# Side-chain recognition of a c-type cytochrome by an antibody Fv

Target, a c-type cytochrome from Campylobacterota: MVLAQSSFITQMEYSSLLYKNPRGIGCNKCHGDKGEGKLIAKYKETKKVKDGEKYIVIKLKKELRAPAIDKLSYAEFYKALNTNIQGMPKYYLTEKEIKALFFYLQQINMEK

Starting antibody Fv: VH: EVQLQQSGAELVKPGASVKLSCTASGFTITSKEMHWVKQRPEQGLEWIGRIYLKYGDIKYDPKFQGKATITADTSSNSAYLQLSSLTSEDTAVYYCSRTDKYGALDYWGQGTLVTVSA VL: DIQMTQSPSSLSASLGGKVTITCKASQDLFNFFAWYQHKPGKGPRLLIHYAKKLAPGIPSRFSGSGSGRDYSFSISNLEPEDIATYYCLQADDYYTFGGGTKLEIK

Computed backbone of the complex, before any changes:
């Protein structure tokens, strides 16, 4: 959902809502509320591995993690959202929306 | 130490072309956007364009489309600005710069004076 | 095309004083905005980036404020080395400098 910009909503409020709903799965669902990166899923993968003259079956614990995005430069952030990245949804965002998302990440990660 | 060293002054004739260089030290030019800025005598700063070599992404201000060509070379760690079909309007100091995290131009070269004279 | 209106075009002020320069953009910039000092014979010097953040090594007597379309830049405790031309820059997709403000100290 794209919120109309008005006198009742700050740039930070707008950017926060967009981060959570960029017309698709929220950035926070994969990258965390502050873009810190996040474990998304755990699963097991079965593989056959050679052990001498025979194969054995092992179970490997695997994790799917979204990387941290809070330290990207704007140029990197923009390119990531405008290229096809394996495992990341494709969004149809305007440049203003991408700047708003970057703005959110800068504001939420400022000192305390 | 981050530095941008630009090529020396140029005196050229109208209609010719010139190619200016900007060599980076202290960082790899593939890691940053490299920008070019023009300053005519007694006038302000004008943005020409930039290259983000990592992605092969080049962008120009519309006023410089067809006038300027920005390239870069990883082996020399250098960016280049070529100006074609020179006129007196191209007489200026040309600066190279790079971007920081926020897209601001944080380090600048010393400038290269181009004088177009009959 | 983003229009940038920088005011004033020139300023004269006293040592130890304070000056304020403004820039207005035709569109919201989300803090993609910077201030520069430019002296003859040298490359421009970044003073403020991201609208309000001091660049590394810049004294705190320089400050930036504003958001959206309206940005201000101030120098307090003016010193002789502050004689320069000051520019705002918007760094939205296409970069645009303000017209500049020439600062003289009387």
């Amino acid at each position: 959902m794209v919120l109309a910009q008005s006198s009742f909503i700050t740039q930070m409020e707008y950017s926060s809502l967009l981060y959570k709903n960029p017309r698709g799965i929220g950035c926070n669902k994969c990258h965390g509320d502050k873009g810190e990166g996040k474990l998304i899923a755990k699963y097991k993968e079965t593989k056959k591995v050679k052990d001498g003259e025979k194969y054995i079956v092992i179970k490997l614990k695997k994790e799917l993690r979204a990387p941290a995005i809070d330290k990207l430069s704007y140029a990197e952030f923009y390119k990531a959202l405008n290229t096809n990245i394996q495992g990341m949804p494709k969004y149809y965002l305007t440049e203003k929306e991408i700047k708003a998302l970057f703005f959110y990440l800068q504001q939420i990660n400022m000192e305390k | 130490e981050v530095q941008l060293q630009q090529s020396g002054a140029e005196l050229v004739k109208p209609g010719a072309s010139v190619k200016l260089s900007c060599t980076a030290s202290g960082f790899t030019i593939t890691s940053k956007e490299m920008h070019w800025v023009k300053q005519r005598p007694e006038q302000g700063l004008e943005w020409i364009g930039r290259i983000y070599l990592k992605y092969g992404d080049i962008k120009y201000d519309p006023k410089f489309q067809g006038k300027a060509t920005i390239t870069a070379d990883t082996s020399s760690n250098s960016a280049y600005l070529q100006l074609s079909s020179l006129t007196s309007e191209d007489t200026a100091v040309y600066y190279c710069s790079r971007t920081d995290k926020y897209g601001a131009l944080d380090y600048w070269g010393q400038g290269t004076l181009v004088t177009v004279s009959a | 095309d983003i229009q940038m209106t920088q005011s004033p075009s020139s300023l004269s002020a006293s040592l130890g004083g304070k000056v304020t320069i403004t820039c207005k953009a035709s569109q919201d910039l989300f803090n993609f905005f910077a201030w520069y000092q430019h002296k003859p014979g040298k490359g421009p010097r970044l003073l403020i980036h991201y609208a309000k953040k001091l660049a590394p090594g810049i004294p705190s007597r320089f400050s930036g404020s504003g958001s959206g379309r309206d940005y201000s830049f101030s120098i307090s405790n003016l010193e002789p080395e502050d004689i320069a031309t000051y520019y705002c820059l918007q760094a939205d997709d296409y970069y645009t400098f303000g017209g500049g403000t020439k600062l003289e100290i009387k």

The site on the target is mostly helical, drawing on residues 11–15, 74–79 and 95–107, with loop residues 70–73 and Met110 alongside. Nothing here rests on measured binding: structures and effects alike are predicted. Numbering runs sequentially along each chain, and binder residues are labelled heavy-chain or light-chain. Each mutant is compared with the template, the best design up to that point. The first template is the starting Fv, which cannot be placed on the target with confidence.

## The CDR3 loops and light-chain CDR2

The heavy-chain K101P mutant, altered in CDR-H3, is predicted to bind more loosely than the template and is discarded. Neither has a reliable pose, so contacts cannot explain the result. Proline restricts the backbone and removes its amide hydrogen, which may suit this loop poorly.

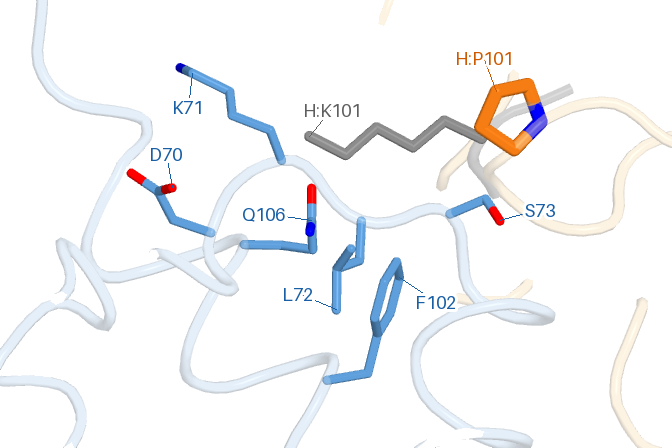
Heavy-chain K101P, with the old side chain in gray, the new in orange, and target residues 70–73, Phe102 and Gln106 in blue. Each close-up shows one of several predicted models, with close polar atoms joined by dashes; some don't hold up in repeat predictions, and the text doesn't count them.

With light-chain D93S in CDR-L3, the target is predicted to be engaged better, and this mutant becomes the template. A credible pose emerges, in which the serine hydrogen-bonds to target Glu95, with a backbone hydrogen bond as well. Aspartate would probably repel that carboxylate, whereas a neutral hydroxyl can donate to it.

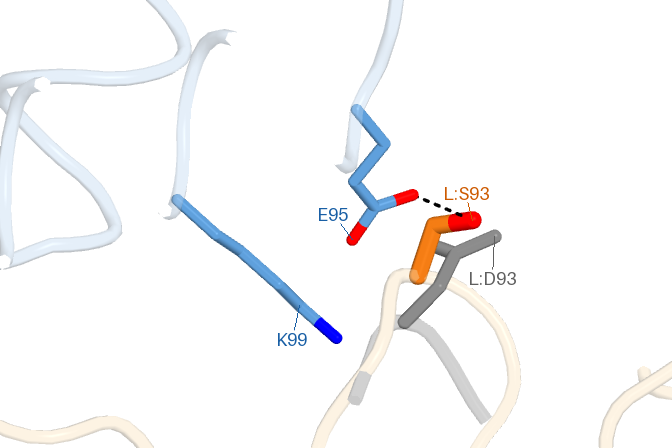
Light-chain D93S with target Glu95 and Lys99.

The light-chain K52T mutant's predicted hold is neither firmer nor looser, so the template stands. Neither residue at this CDR-L2 position makes steady contact with the target. Elsewhere, light-chain Phe30 loses its packing on target Lys99, at no evident cost.

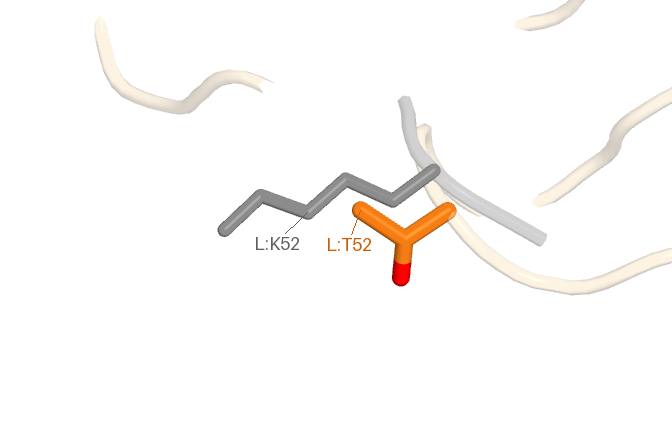
Light-chain K52T, with no target residue near enough to draw.

The complex bearing heavy-chain Y102I is likely far looser, and the mutation is rejected. The CDR-H3 tyrosine packs against target Phe102 and Gln106; with isoleucine, no dependable pose remains. A branched aliphatic group apparently cannot replace the ring's reach and flat surface.

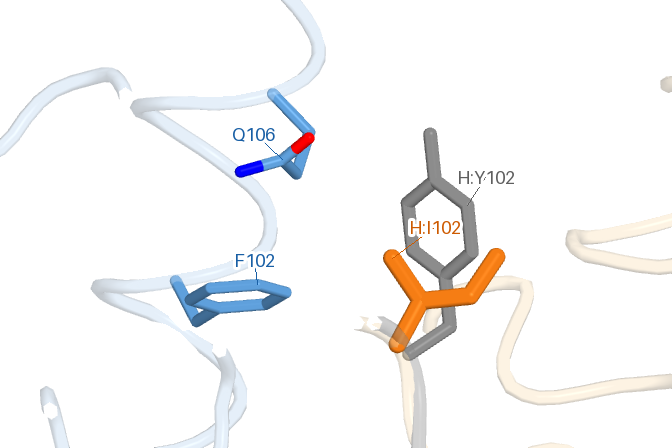
Heavy-chain Y102I with target Phe102 and Gln106.

Light-chain Q90R is expected to bind much like the template and is not retained. Neither glutamine nor arginine at this CDR-L3 position steadily touches the target, so the added charge seems to find no partner there. Heavy-chain Lys101 stops packing on target Phe102 without noticeable penalty.

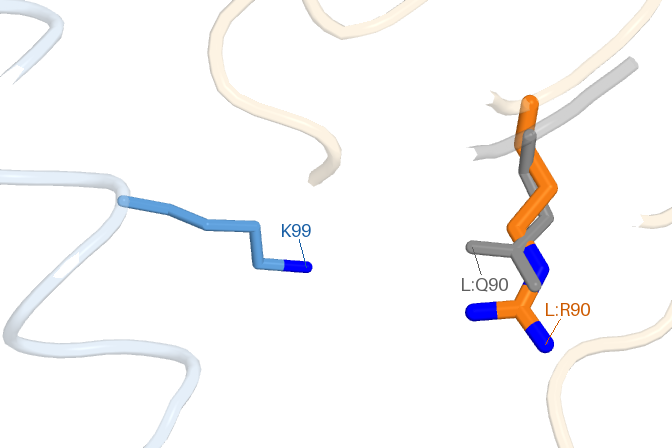
Light-chain Q90R with target Lys99.

With heavy-chain K101R in place, modelled engagement is about as good as before, and lysine stays. Both residues pack on target Ser73, hydrogen-bond to Gln106 and pair backbone to backbone with Tyr74. Arginine gives up packing on target Phe102 but packs on Lys71 and hydrogen-bonds to the backbone of Asp70 and Leu72. Since both basic residues serve and proline fared worse, the shared backbone pairing may matter more than the side-chain tip.

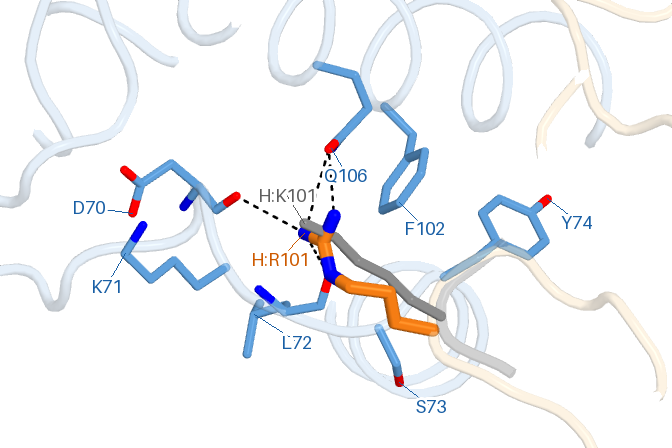
Heavy-chain K101R with target residues 70–74, Phe102 and Gln106.

## Light-chain position 30 in CDR-L1

Judged against the template, light-chain F30E has a far looser predicted hold and is dropped. Phenylalanine lies against target Gln11, Tyr14, Lys96, Lys99, Ala100 and Phe103, whereas the glutamate mutant has no trustworthy pose. The lysines might seem to invite an acid, but they probably offer their hydrocarbon stems to a largely nonpolar patch.

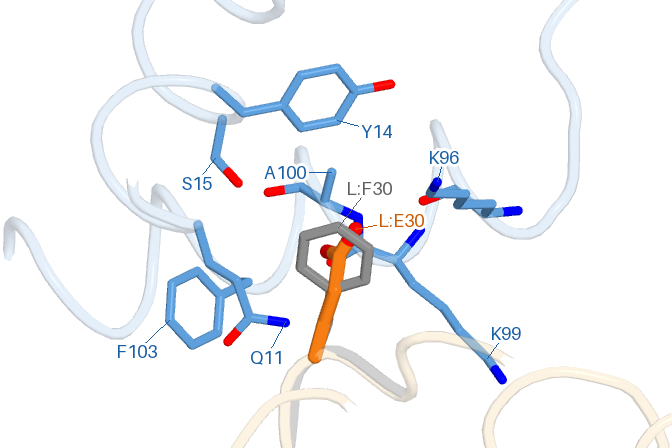
Light-chain F30E, laid onto the template's pose, with target residues including Tyr14, Lys96, Lys99 and Phe103.

The complex with light-chain F30Y is likely no different in strength, and the template is unchanged. Tyrosine keeps the packing on target Gln11, Ala100 and Phe103, though not on Tyr14 or the lysines. Preserving the ring appears to be enough.

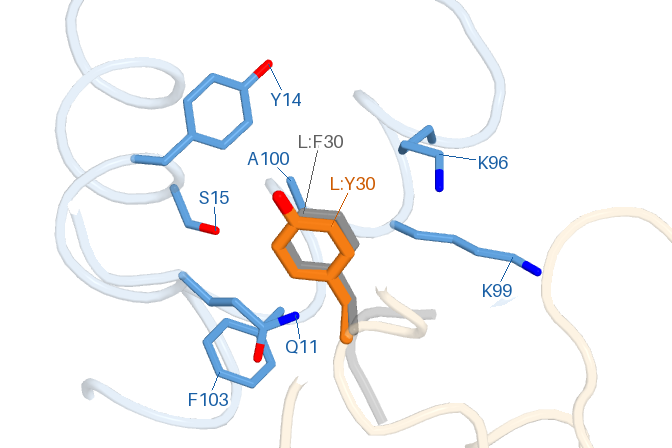
Light-chain F30Y with target residues including Gln11, Ala100 and Phe103.

Light-chain F30D is predicted to bind far more loosely and is set aside. The phenylalanine's packing gives way to an uncertain pose, as with glutamate. Two acids of different length share this result, suggesting that the fault lies in trading a ring for a charge that is costly to bury.

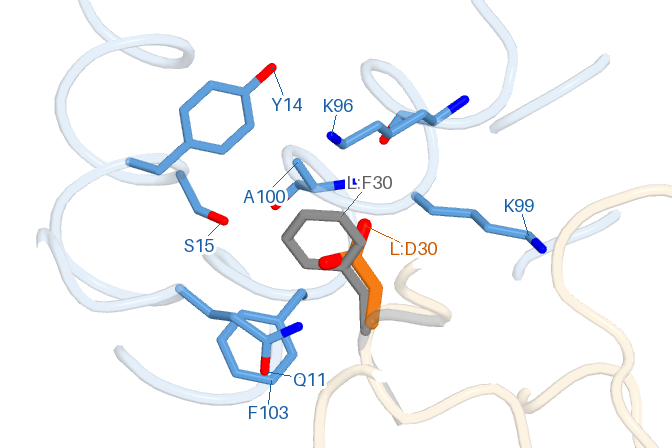
Light-chain F30D, laid onto the template's pose, with target residues including Tyr14, Ala100 and Phe103.

## Around target Lys79 and Lys99

With light-chain D92K, the target is predicted to be engaged about as well as by the template, which is kept. The CDR-L3 aspartate packs on target Lys99 and forms a salt bridge with it, but also lies near the like charge of Glu95. The lysine mutant docks differently, its new side chain only grazing target Lys79 and Thr83. The tie therefore says little about the worth of the salt bridge in the original pose.

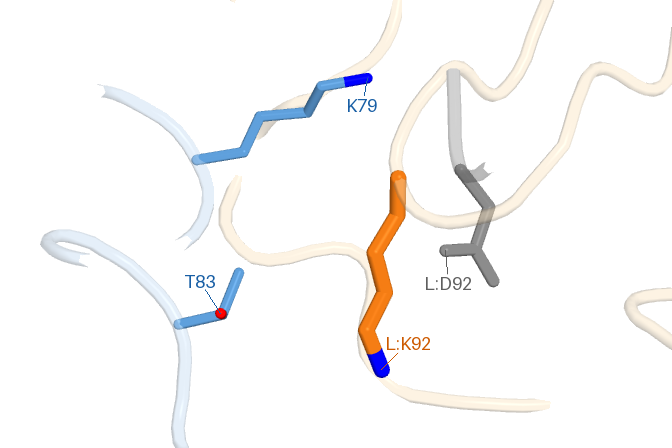
Light-chain D92K with target Lys79 and Thr83, the old binder laid onto the new pose.

The computed hold of heavy-chain Y52R is looser, and the mutation is not adopted. The CDR-H2 tyrosine rests on target Ala75 and Lys79, while the arginine mutant cannot be placed reliably. Plausibly the ring's packing is missed, and a positive charge is unwelcome beside the lysine.

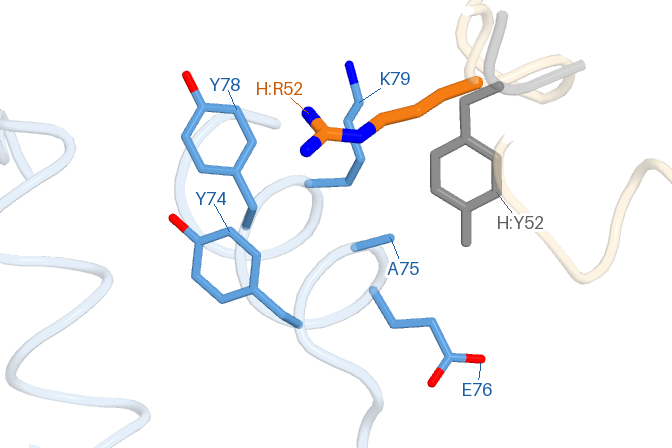
Heavy-chain Y52R, laid onto the template's pose, with target Tyr74, Ala75, Glu76, Tyr78 and Lys79.

The complex bearing light-chain F32L is likely tighter, making this mutant the new template. Leucine in CDR-L1 packs on the same target residues as phenylalanine: Tyr74, Lys99 and Phe102. Heavy-chain Lys101 meanwhile loses its contact with target Phe102. These contacts do not explain the gain, although a smaller hydrophobic group may fit more easily beside the two target rings.

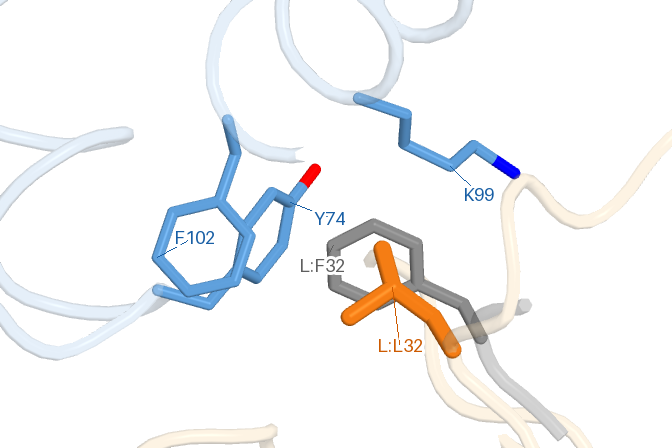
Light-chain F32L with target Tyr74, Lys99 and Phe102.

## The CDR1 loops, CDR-H3 and the rim

On this template, light-chain F30Y is predicted to leave binding about the same and is not carried forward. Tyrosine now retains all the phenylalanine's target partners except Tyr14, and light-chain Asp92 gains packing on target Lys99. The hydroxyl again seems tolerated without adding anything.

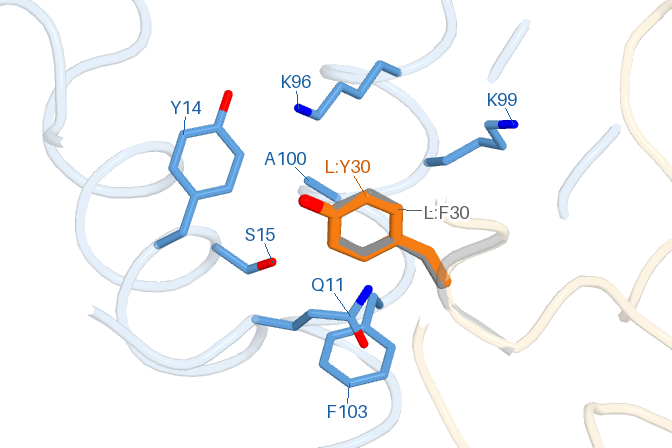
Light-chain F30Y with target residues including Gln11, Lys96, Lys99, Ala100 and Phe103.

With heavy-chain G103N, modelled engagement improves, and the mutant takes over as template. Glycine makes no steady target contact, whereas asparagine packs on target Tyr74; light-chain Asp92 also gains packing on target Lys99. The new side chain probably fills unused space beside the ring, and replacing glycine may also steady CDR-H3.

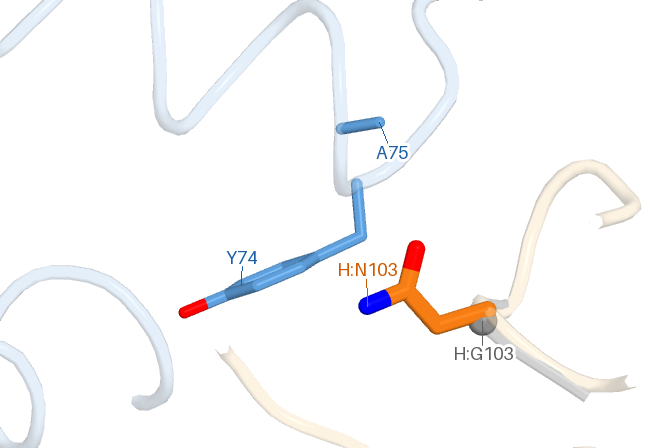
Heavy-chain G103N with target Tyr74 and Ala75.

Light-chain K53L gives a predicted hold neither firmer nor looser, so lysine remains. The CDR-L2 lysine packs on target Met110, which the shorter leucine only brushes, while heavy-chain Lys101 gains a hydrogen bond to target Gln106. A more hydrophobic residue seems to earn nothing at this edge.

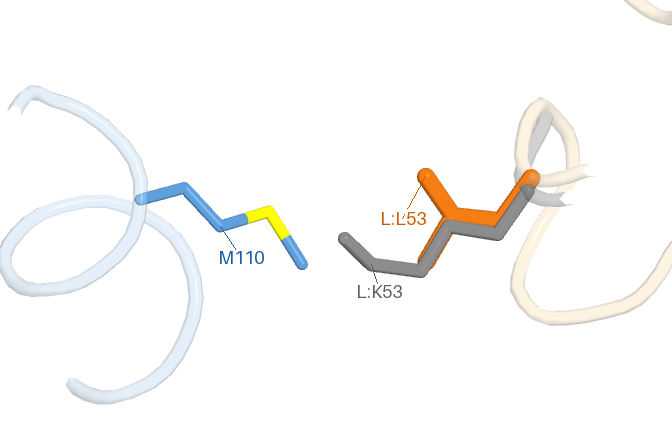
Light-chain K53L with target Met110.

The complex with heavy-chain S31D is likely about as tight as the template's, and the mutation is passed over. Neither residue at this CDR-H1 position has a lasting target contact, so the acid presumably lies too far from the target's lysines to help.

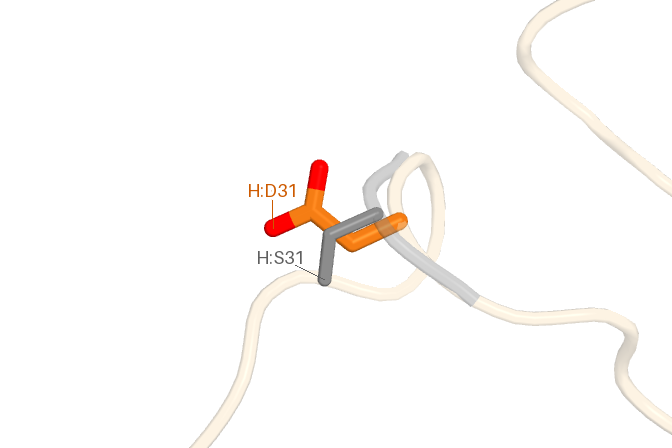
Heavy-chain S31D, with no target residue within drawing range.

Light-chain F33L is expected to bind much as the template does and is left out. Neither side chain at this CDR-L1 position steadily meets the target. Heavy-chain Lys101 gains a hydrogen bond to target Gln106 and light-chain Leu32 loses its packing on target Phe102, with no clear net effect.

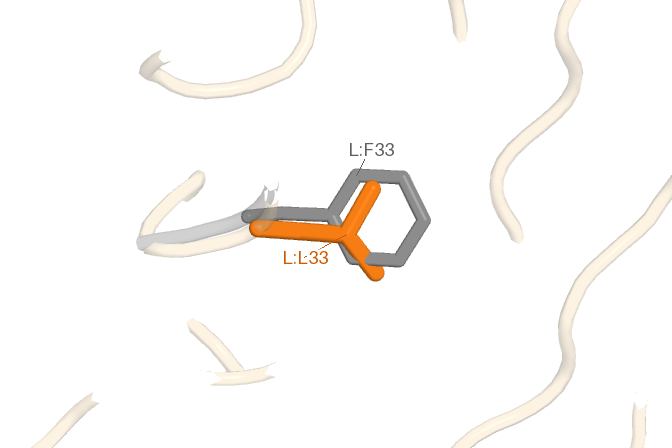
Light-chain F33L, with no target residue close enough to show.

## The assembled interface

The best design carries light-chain D93S and F32L and heavy-chain G103N. It is predicted to bind far better than the starting Fv, although confidence in its interface is only moderate.

Final sequence: VH: EVQLQQSGAELVKPGASVKLSCTASGFTITSKEMHWVKQRPEQGLEWIGRIYLKYGDIKYDPKFQGKATITADTSSNSAYLQLSSLTSEDTAVYYCSRTDKYNALDYWGQGTLVTVSA VL: DIQMTQSPSSLSASLGGKVTITCKASQDLFNLFAWYQHKPGKGPRLLIHYAKKLAPGIPSRFSGSGSGRDYSFSISNLEPEDIATYYCLQADSYYTFGGGTKLEIK

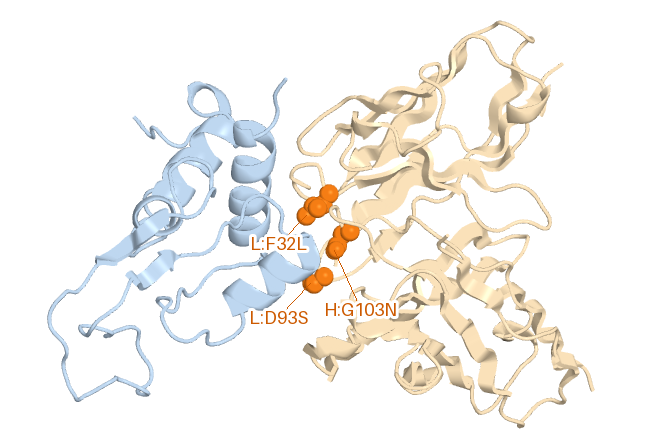
The final complex, with the target pale blue, the binder pale orange and side chains that differ from the start as orange spheres.

The predictions favor aromatic rings at three binder positions: light-chain 30, phenylalanine or tyrosine, on the patch around target Ala100 and Phe103; heavy-chain 102 against target Phe102 and Gln106; and heavy-chain 52 over target Ala75 and Lys79. Around target Tyr74 they prefer leucine to phenylalanine at light-chain 32, and asparagine to glycine at heavy-chain 103. Heavy-chain 101 can be lysine or arginine, with its backbone free to pair with that of target Tyr74.

Facing target Glu95, they favor a small neutral hydrogen-bond donor, serine, at light-chain 93. The model also shows salt bridges from light-chain Asp92 to target Lys99 and from heavy-chain Asp57 to target Lys79, although neither is shown to be necessary.

The predictions argue against acids at light-chain 30 or 93, and against proline at heavy-chain 101, isoleucine at heavy-chain 102 and arginine at heavy-chain 52. Mutations that leave a residue out of contact with the target bring no predicted gain.